# Designing a minibinder against an Aerococcus MurR/RpiR family transcriptional regulator

Target sequence: MLLERLERKEGFTNSERQIADYILKNPTKIQNLTATELGSNSYTSKATVLRLCQKLDLSGYSDLRMTLIKEISEKDRLNQRRNGIYIIRIGGRKSERLKKCVMNIL

Starting binder sequence: SSSEEEEEEDEDYEFLKKIFEGLLDQLKKLAKPSPETVSEFREIFKESGSFEEHVHILLVLYNLILYFKENQ

A model of the two together, with the target as the first chain:
Amino acid sequence: MLLERLERKEGFTNSERQIADYILKNPTKIQNLTATELGSNSYTSKATVLRLCQKLDLSGYSDLRMTLIKEISEKDRLNQRRNGIYIIRIGGRKSERLKKCVMNIL
Amino acid sequence: SSSEEEEEEDEDYEFLKKIFEGLLDQLKKLAKPSPETVSEFREIFKESGSFEEHVHILLVLYNLILYFKENQ
Repeated sequence: MLLERLERKEGFTNSERQIADYILKNPTKIQNLTATELGSNSYTSKATVLRLCQKLDLSGYSDLRMTLIKEISEKDRLNQRRNGIYIIRIGGRKSERLKKCVMNIL
Repeated sequence: SSSEEEEEEDEDYEFLKKIFEGLLDQLKKLAKPSPETVSEFREIFKESGSFEEHVHILLVLYNLILYFKENQ
């Protein structure tokens, strides 16, 4: 959904297109950029980034970053789907502490 | 500026923390985890340092919630 809207750029201004193109070219970098940094890197502004978030019906830049991570993770999950095991794979970037918590609940 | 970036990071944390607490409350109702397990989830979230790490913890909680909803 978000990735498709960024690709289509329907109703985007030129500045918003610049931000969308930067995100699509750099999806892993954007996950770790602040709104200020994204604005600078796309030759726009923090204010333009926030306006794009509103146009995309997101509550702010944190929502944009979270939604991107979620959609990328969902794409990876569909390509590597294994019922029940997916929960552990999503948490695999963290310590064994997180894995133990999951196991204690399951 | 450096101060502006710190404010954005604090806003990110508070945004994700709010979602984390909501998901954890849902999980408590569905799975009834031990108080020790709930505390450990909070400690892990508090100790994590990056936006990406926090989001991954949220996705873990979200998928646990889905698992327990499917198996009730």

All structures and outcomes here are computed, and none has been confirmed by experiment.

## Binder helix 3 and the start of helix 1

Modeling suggests that, with Leu59Phe, the binder retains its affinity for the target. Leu59, in helix 3, only grazes target Ile69, Lys70 and Ser73, whereas the phenylalanine ring rests against Lys70. The larger side chain seems to be accommodated without benefit, and the starting design remains the current lead.

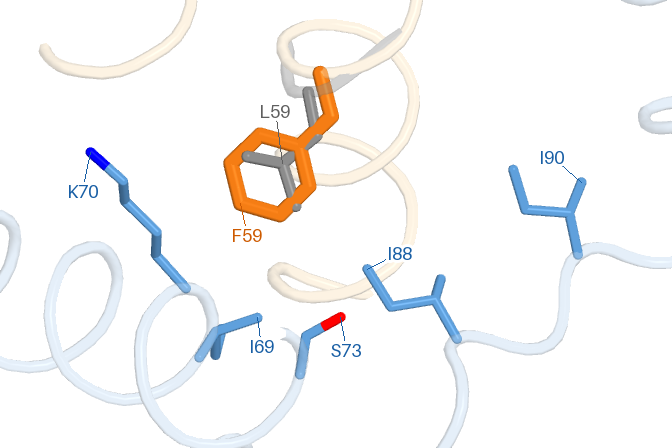
Leu59Phe near target Ile69, Lys70 and Ser73, with the old side chain in gray, the new one in orange and target residues in blue. These views use one predicted model apiece and draw its polar contacts as dashes; only those that persist from model to model count as bonds in the text.

Introduced into helix 1, Glu5Arg is a large predicted improvement for binding. Glu5 places a negative charge close to target Glu37. Arginine forms a salt bridge with that glutamate, hydrogen-bonds to the backbone of target Asn32 and lies against target Thr34. Turning repulsion into attraction probably explains much of the gain, which comes even though binder Glu4 loses its salt bridge to target Lys46. This mutant becomes the current lead.

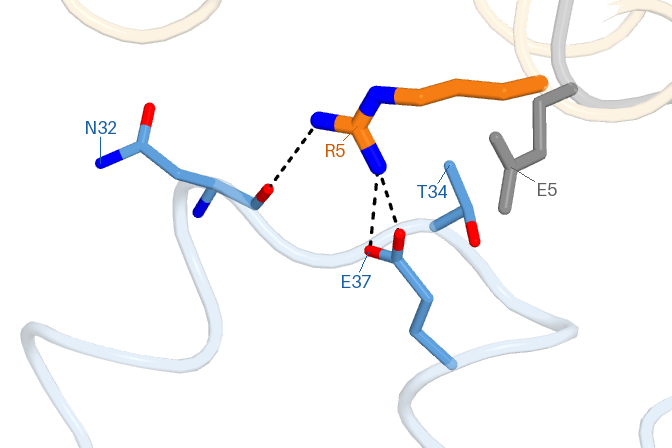
Glu5Arg with target Asn32, Thr34 and Glu37.

The Glu8Leu mutant's predicted grip on the target is far looser than before. One turn along from Arg5, Glu8 hydrogen-bonds to the backbone of target Ala35 and Thr36 and to the Thr36 side chain, and pairs with target Lys46. Leucine makes no lasting contact, and binder Arg5 also loses its salt bridge. The site apparently needs a side chain capable of hydrogen bonding, so Glu8 stays.

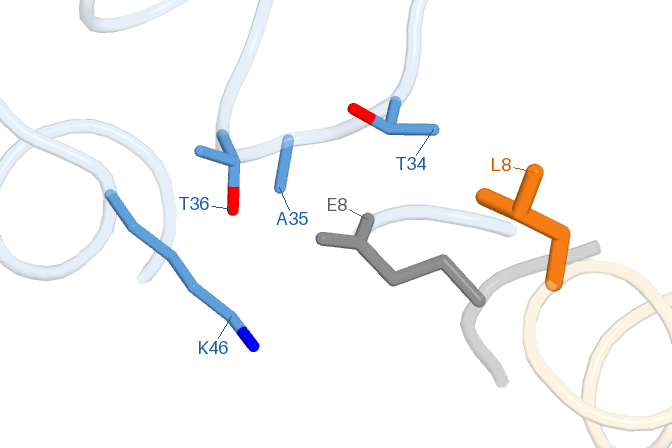
Glu8Leu with target Thr34, Ala35, Thr36 and Lys46.

## The surfaces around target Met66 and Ile105

The Ile19Val mutation is neutral with respect to predicted affinity. Both side chains reach from helix 1 to target Met66, so this contact seems not to depend on isoleucine's extra carbon. The current lead keeps Ile19.

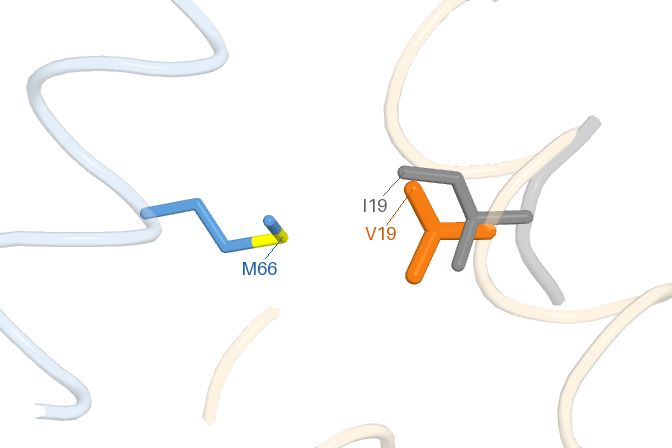
Ile19Val beside target Met66.

The mutant combining Ile19Tyr, Phe41His, Glu53Thr and Leu59Gln is predicted to perform far worse than the current lead. Tyr19 still meets target Met66, and Gln59 trades contact with target Lys70 for a hydrogen bond to Ser73. In helix 2, Phe41 covers target Leu98, Cys101 and Ile105, but the smaller, more polar histidine reaches only Leu98. Thr53 cannot keep the salt bridge to target Lys94, and binder Leu27 and Pro33 leave target Ile105. Poorer coverage of this hydrophobic patch is a plausible cause, although no single mutation can be blamed. All four are dropped.

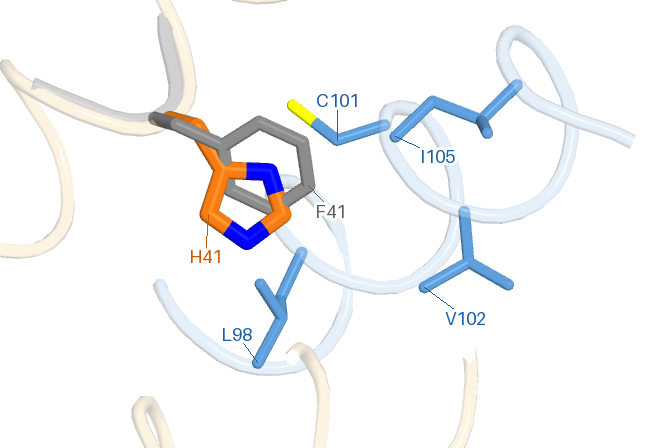
Phe41His with target Leu98, Cys101, Val102 and Ile105.

What Val55Lys does to binding, in the model, is weaken it greatly. Val55, in helix 3, sits against target Met66 and Ile69. Lysine keeps both contacts and adds a hydrogen bond to target Gln31, but the binder shifts position and its Phe15 loses Met66. A long, charged side chain appears to fit poorly here, and the mutation is discarded.

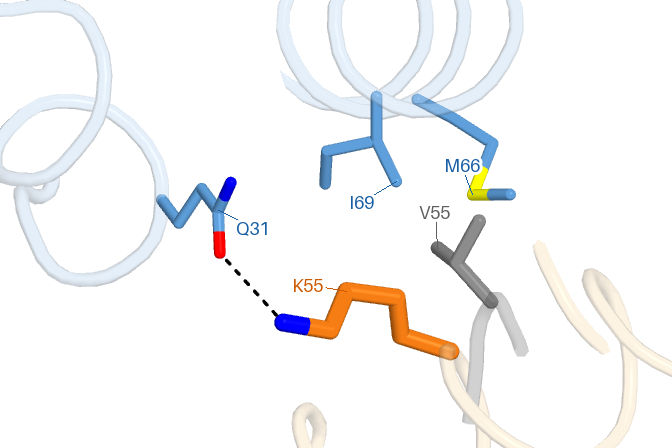
Val55Lys with target Gln31, Met66 and Ile69.

Modeling suggests that, with Val55Ile, the binder loses much of its affinity. Isoleucine touches the same two target residues as valine, yet binder Phe51 loses target Met66 and binder Leu59 loses target Lys70. Together with the lysine result, this suggests a tight space in which even one extra carbon disturbs the neighbors. Val55 is retained.

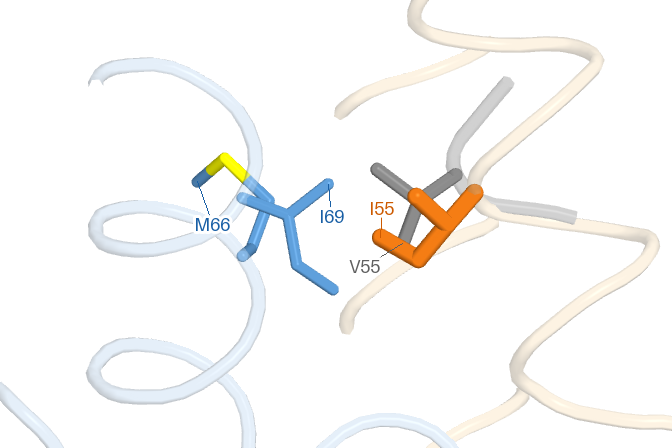
Val55Ile with target Met66 and Ile69.

Introduced into helix 1, Phe15Asn is a major setback for predicted binding. The phenylalanine ring spans target Ser62, Asp63 and Met66. Asparagine hydrogen-bonds to Ser62 but reaches neither of the others, and the binder settles differently on the target. A small polar group seems a poor exchange for the broad ring, so the current lead is unchanged.

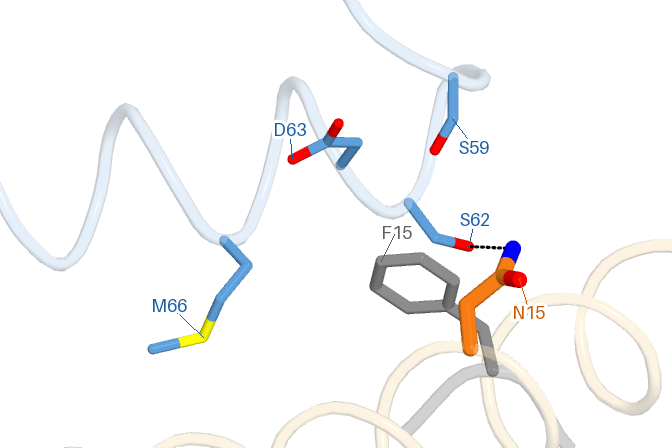
Phe15Asn with target Ser62, Asp63 and Met66.

The Phe15Leu mutant's modeled grip is much looser than that of the current lead. Leucine keeps target Ser62 and Asp63 but misses Met66, while binder Glu8 loses its hydrogen bonds to target Thr36. Hydrophobicity alone appears insufficient without the ring's reach, and this mutant is also set aside.

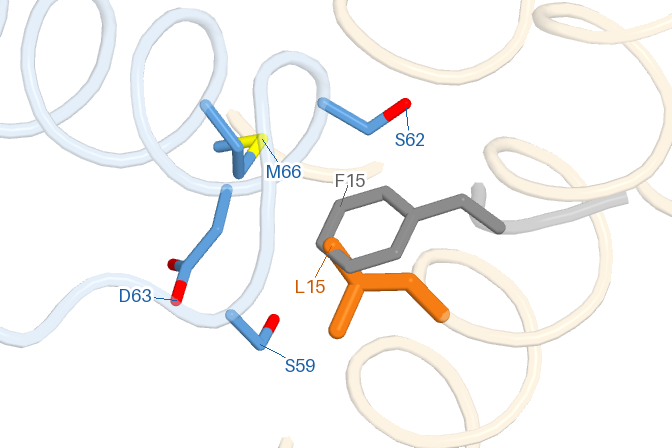
Phe15Leu with target Ser62, Asp63 and Met66.

The Phe15Tyr mutation reduces predicted affinity, though less severely than the other two at this position. Tyrosine preserves all of the ring's contacts and adds a hydrogen bond to target Asp63. Farther away, binder Glu47 and His56 lose contacts with target Lys94 and Ile90, respectively. The local contacts do not explain the decline, but they show that an added hydrogen bond is no guarantee of a gain. Phe15 stays.

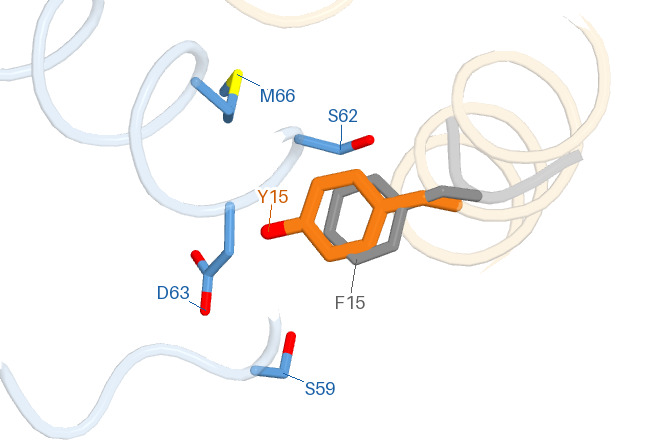
Phe15Tyr with target Ser62, Asp63 and Met66.

## Polar and hydrophobic contacts across the three helices

Against the target, the Glu8Gln mutant is predicted to perform better than the current lead. Glutamine gives up the salt bridge to target Lys46 and the hydrogen bonds to Thr36, but keeps the bond to the Ala35 backbone and nestles against Thr34 and Tyr61. Binder Leu16 also comes into contact with target Met66. Compared with leucine, this suggests that hydrogen bonding matters at position 8 while negative charge is dispensable. The mutant becomes the current lead, carrying Arg5 and Gln8.

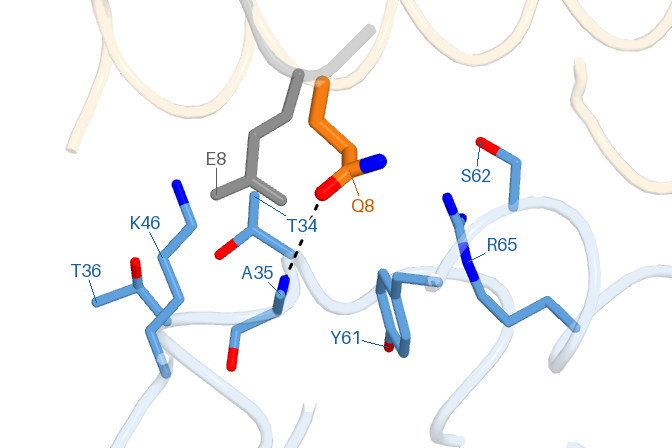
Glu8Gln with target Thr34, Ala35, Thr36, Lys46 and Tyr61.

What Ile44Phe, Ser48Asp, Glu53Asn and Leu58Met together do to predicted binding is weaken it sharply. Phe44, in helix 2, adds target Cys101 to isoleucine's contacts with Arg97 and Leu98. However, Asn53 loses the salt bridge to target Lys94, and Asp48, in the loop, loses serine's glancing contact with that lysine. Met58, like leucine, only brushes target Met66. The losses around Lys94 may contribute, but the four effects cannot be separated, and none of the mutations is kept.

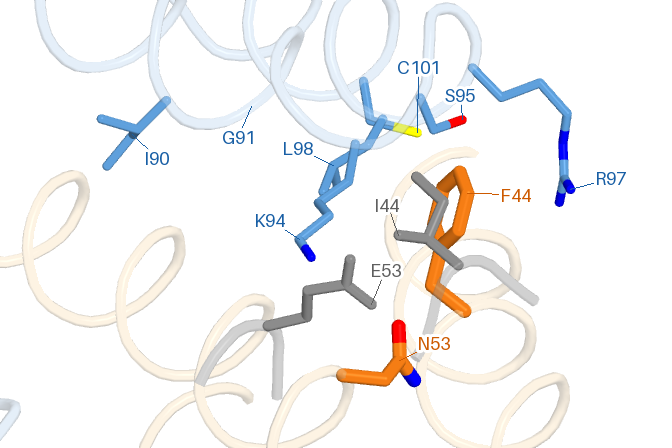
Ile44Phe and Glu53Asn with target Lys94, Arg97, Leu98 and Cys101.

Modeling suggests that, with Glu52Leu, the binder's affinity stays about the same. Glu52, in helix 3, lies against target Gln31 and Ile69, and leucine keeps only Ile69. The glutamate's charge seems to contribute little, and the current lead stands.

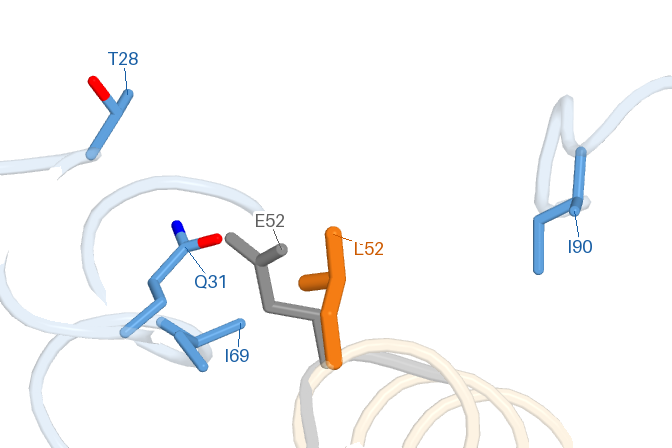
Glu52Leu with target Gln31 and Ile69.

Introduced together, Leu16Lys, Ile19Pro, Ser48Asp and Leu59Ile are a severe setback for predicted binding. In the current lead, Leu16 and Ile19 touch target Met66, Ser48 skims target Lys94, and Leu59 meets target Lys70 and Tyr86. The mutant has no reliably placed complex, so its contacts cannot be read. Proline tends to break helices, and lysine brings charge to a hydrophobic contact, but either explanation is conjecture. The set is dropped.

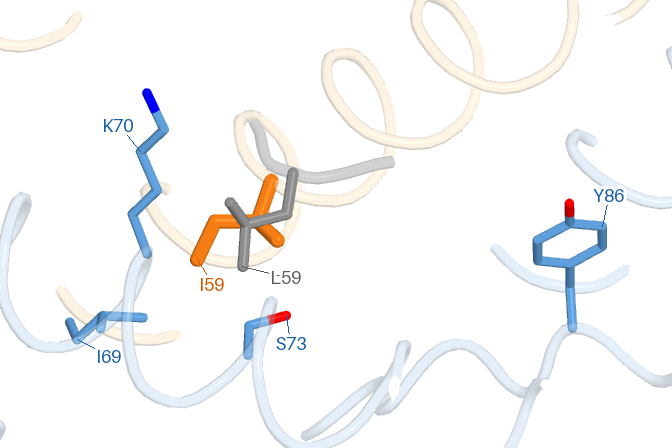
Leu59Ile with target Ile69, Lys70, Ser73 and Tyr86.

The Glu4Phe mutant's predicted grip is looser than before. Glu4, near the start of helix 1, rests on target Thr36, whereas phenylalanine makes only faint contact with Thr34 and Thr36. The ring apparently finds little to cover at this polar edge, and Glu4 remains.

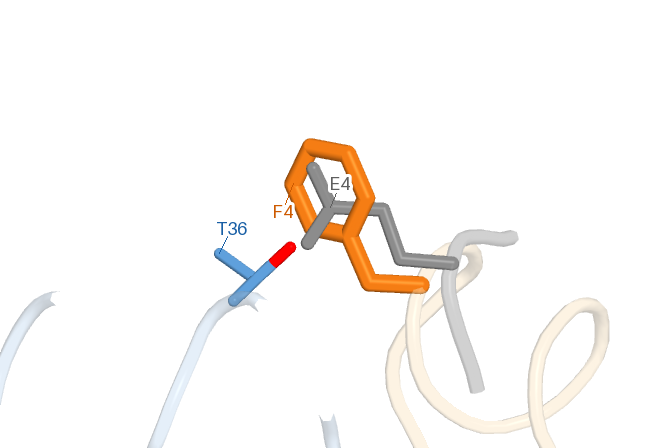
Glu4Phe beside target Thr36.

The combination of Glu52Leu, His56Ser, Val60Thr and Asn63Asp, all in helix 3, enhances predicted affinity. Leu52 touches target Ile69 and Ile88. Where His56 leans on target Ile88, serine hydrogen-bonds to its backbone, and Thr60 preserves valine's contact with target Leu98. Asp63 exchanges asparagine's contact with target Tyr86 for one with Ile85 and a salt bridge to Arg77. The new polar interactions plausibly help. Glu52Leu is neutral by itself, so the gain probably involves the other mutations, though none can be credited individually. This mutant becomes the current lead.

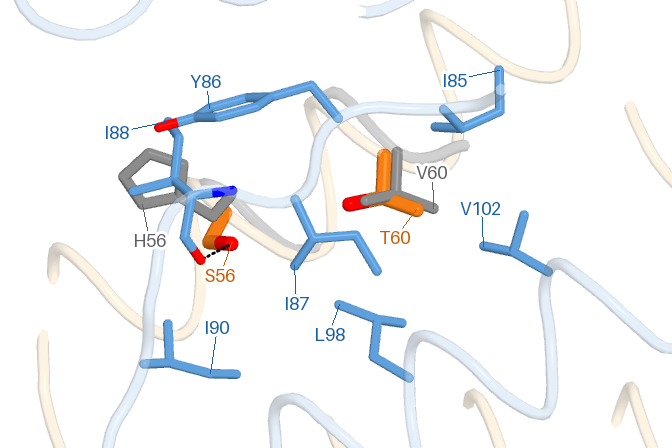
His56Ser and Val60Thr with target Ile88, Ile90 and Leu98.

## What this target asks of a binder

The best design overall carries Glu5Arg, Glu8Gln, Glu52Leu, His56Ser, Val60Thr and Asn63Asp. It is predicted to bind far better than the starting design, with a confidently modeled interface.

Final binder sequence: SSSEREEQEDEDYEFLKKIFEGLLDQLKKLAKPSPETVSEFREIFKESGSFLEHVSILLTLYDLILYFKENQ

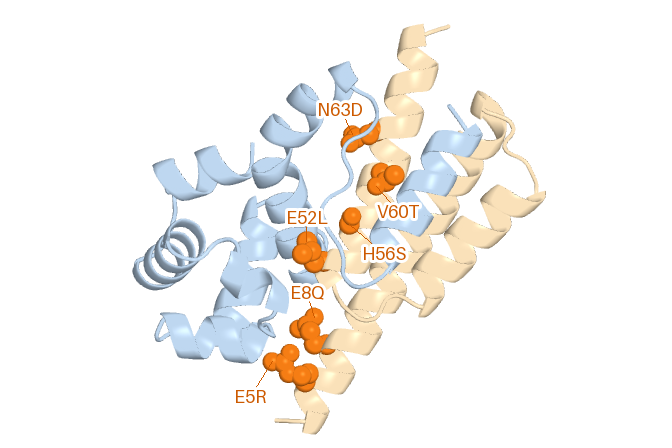
The whole final complex, with the target in pale blue, the binder in pale orange and side chains that differ from the start as orange spheres.

At the start of helix 1, the predictions favor arginine at binder position 5, facing target Glu37, and a hydrogen-bonding side chain at position 8, preferably glutamine, for the backbone of target Ala35. Around target Met66, they favor a close hydrophobic fit, with phenylalanine at binder position 15 and valine at 55. Positions 19, 52 and 59 each tolerate at least one alternative.

A second hydrophobic patch, target Leu98, Cys101 and Ile105, is covered by binder residues including Phe41, Ile44, Leu64 and Phe68. Along helix 3, the favored design pairs Glu53 with target Lys94, Ser56 with the backbone of target Ile88, and Asp63 with target Arg77, although none of these is tested alone.

The predictions argue against a negative charge at binder position 5, greasy replacements at 4 and 8, side chains larger than valine at 55, and exchanging Phe15 even for its close relative tyrosine.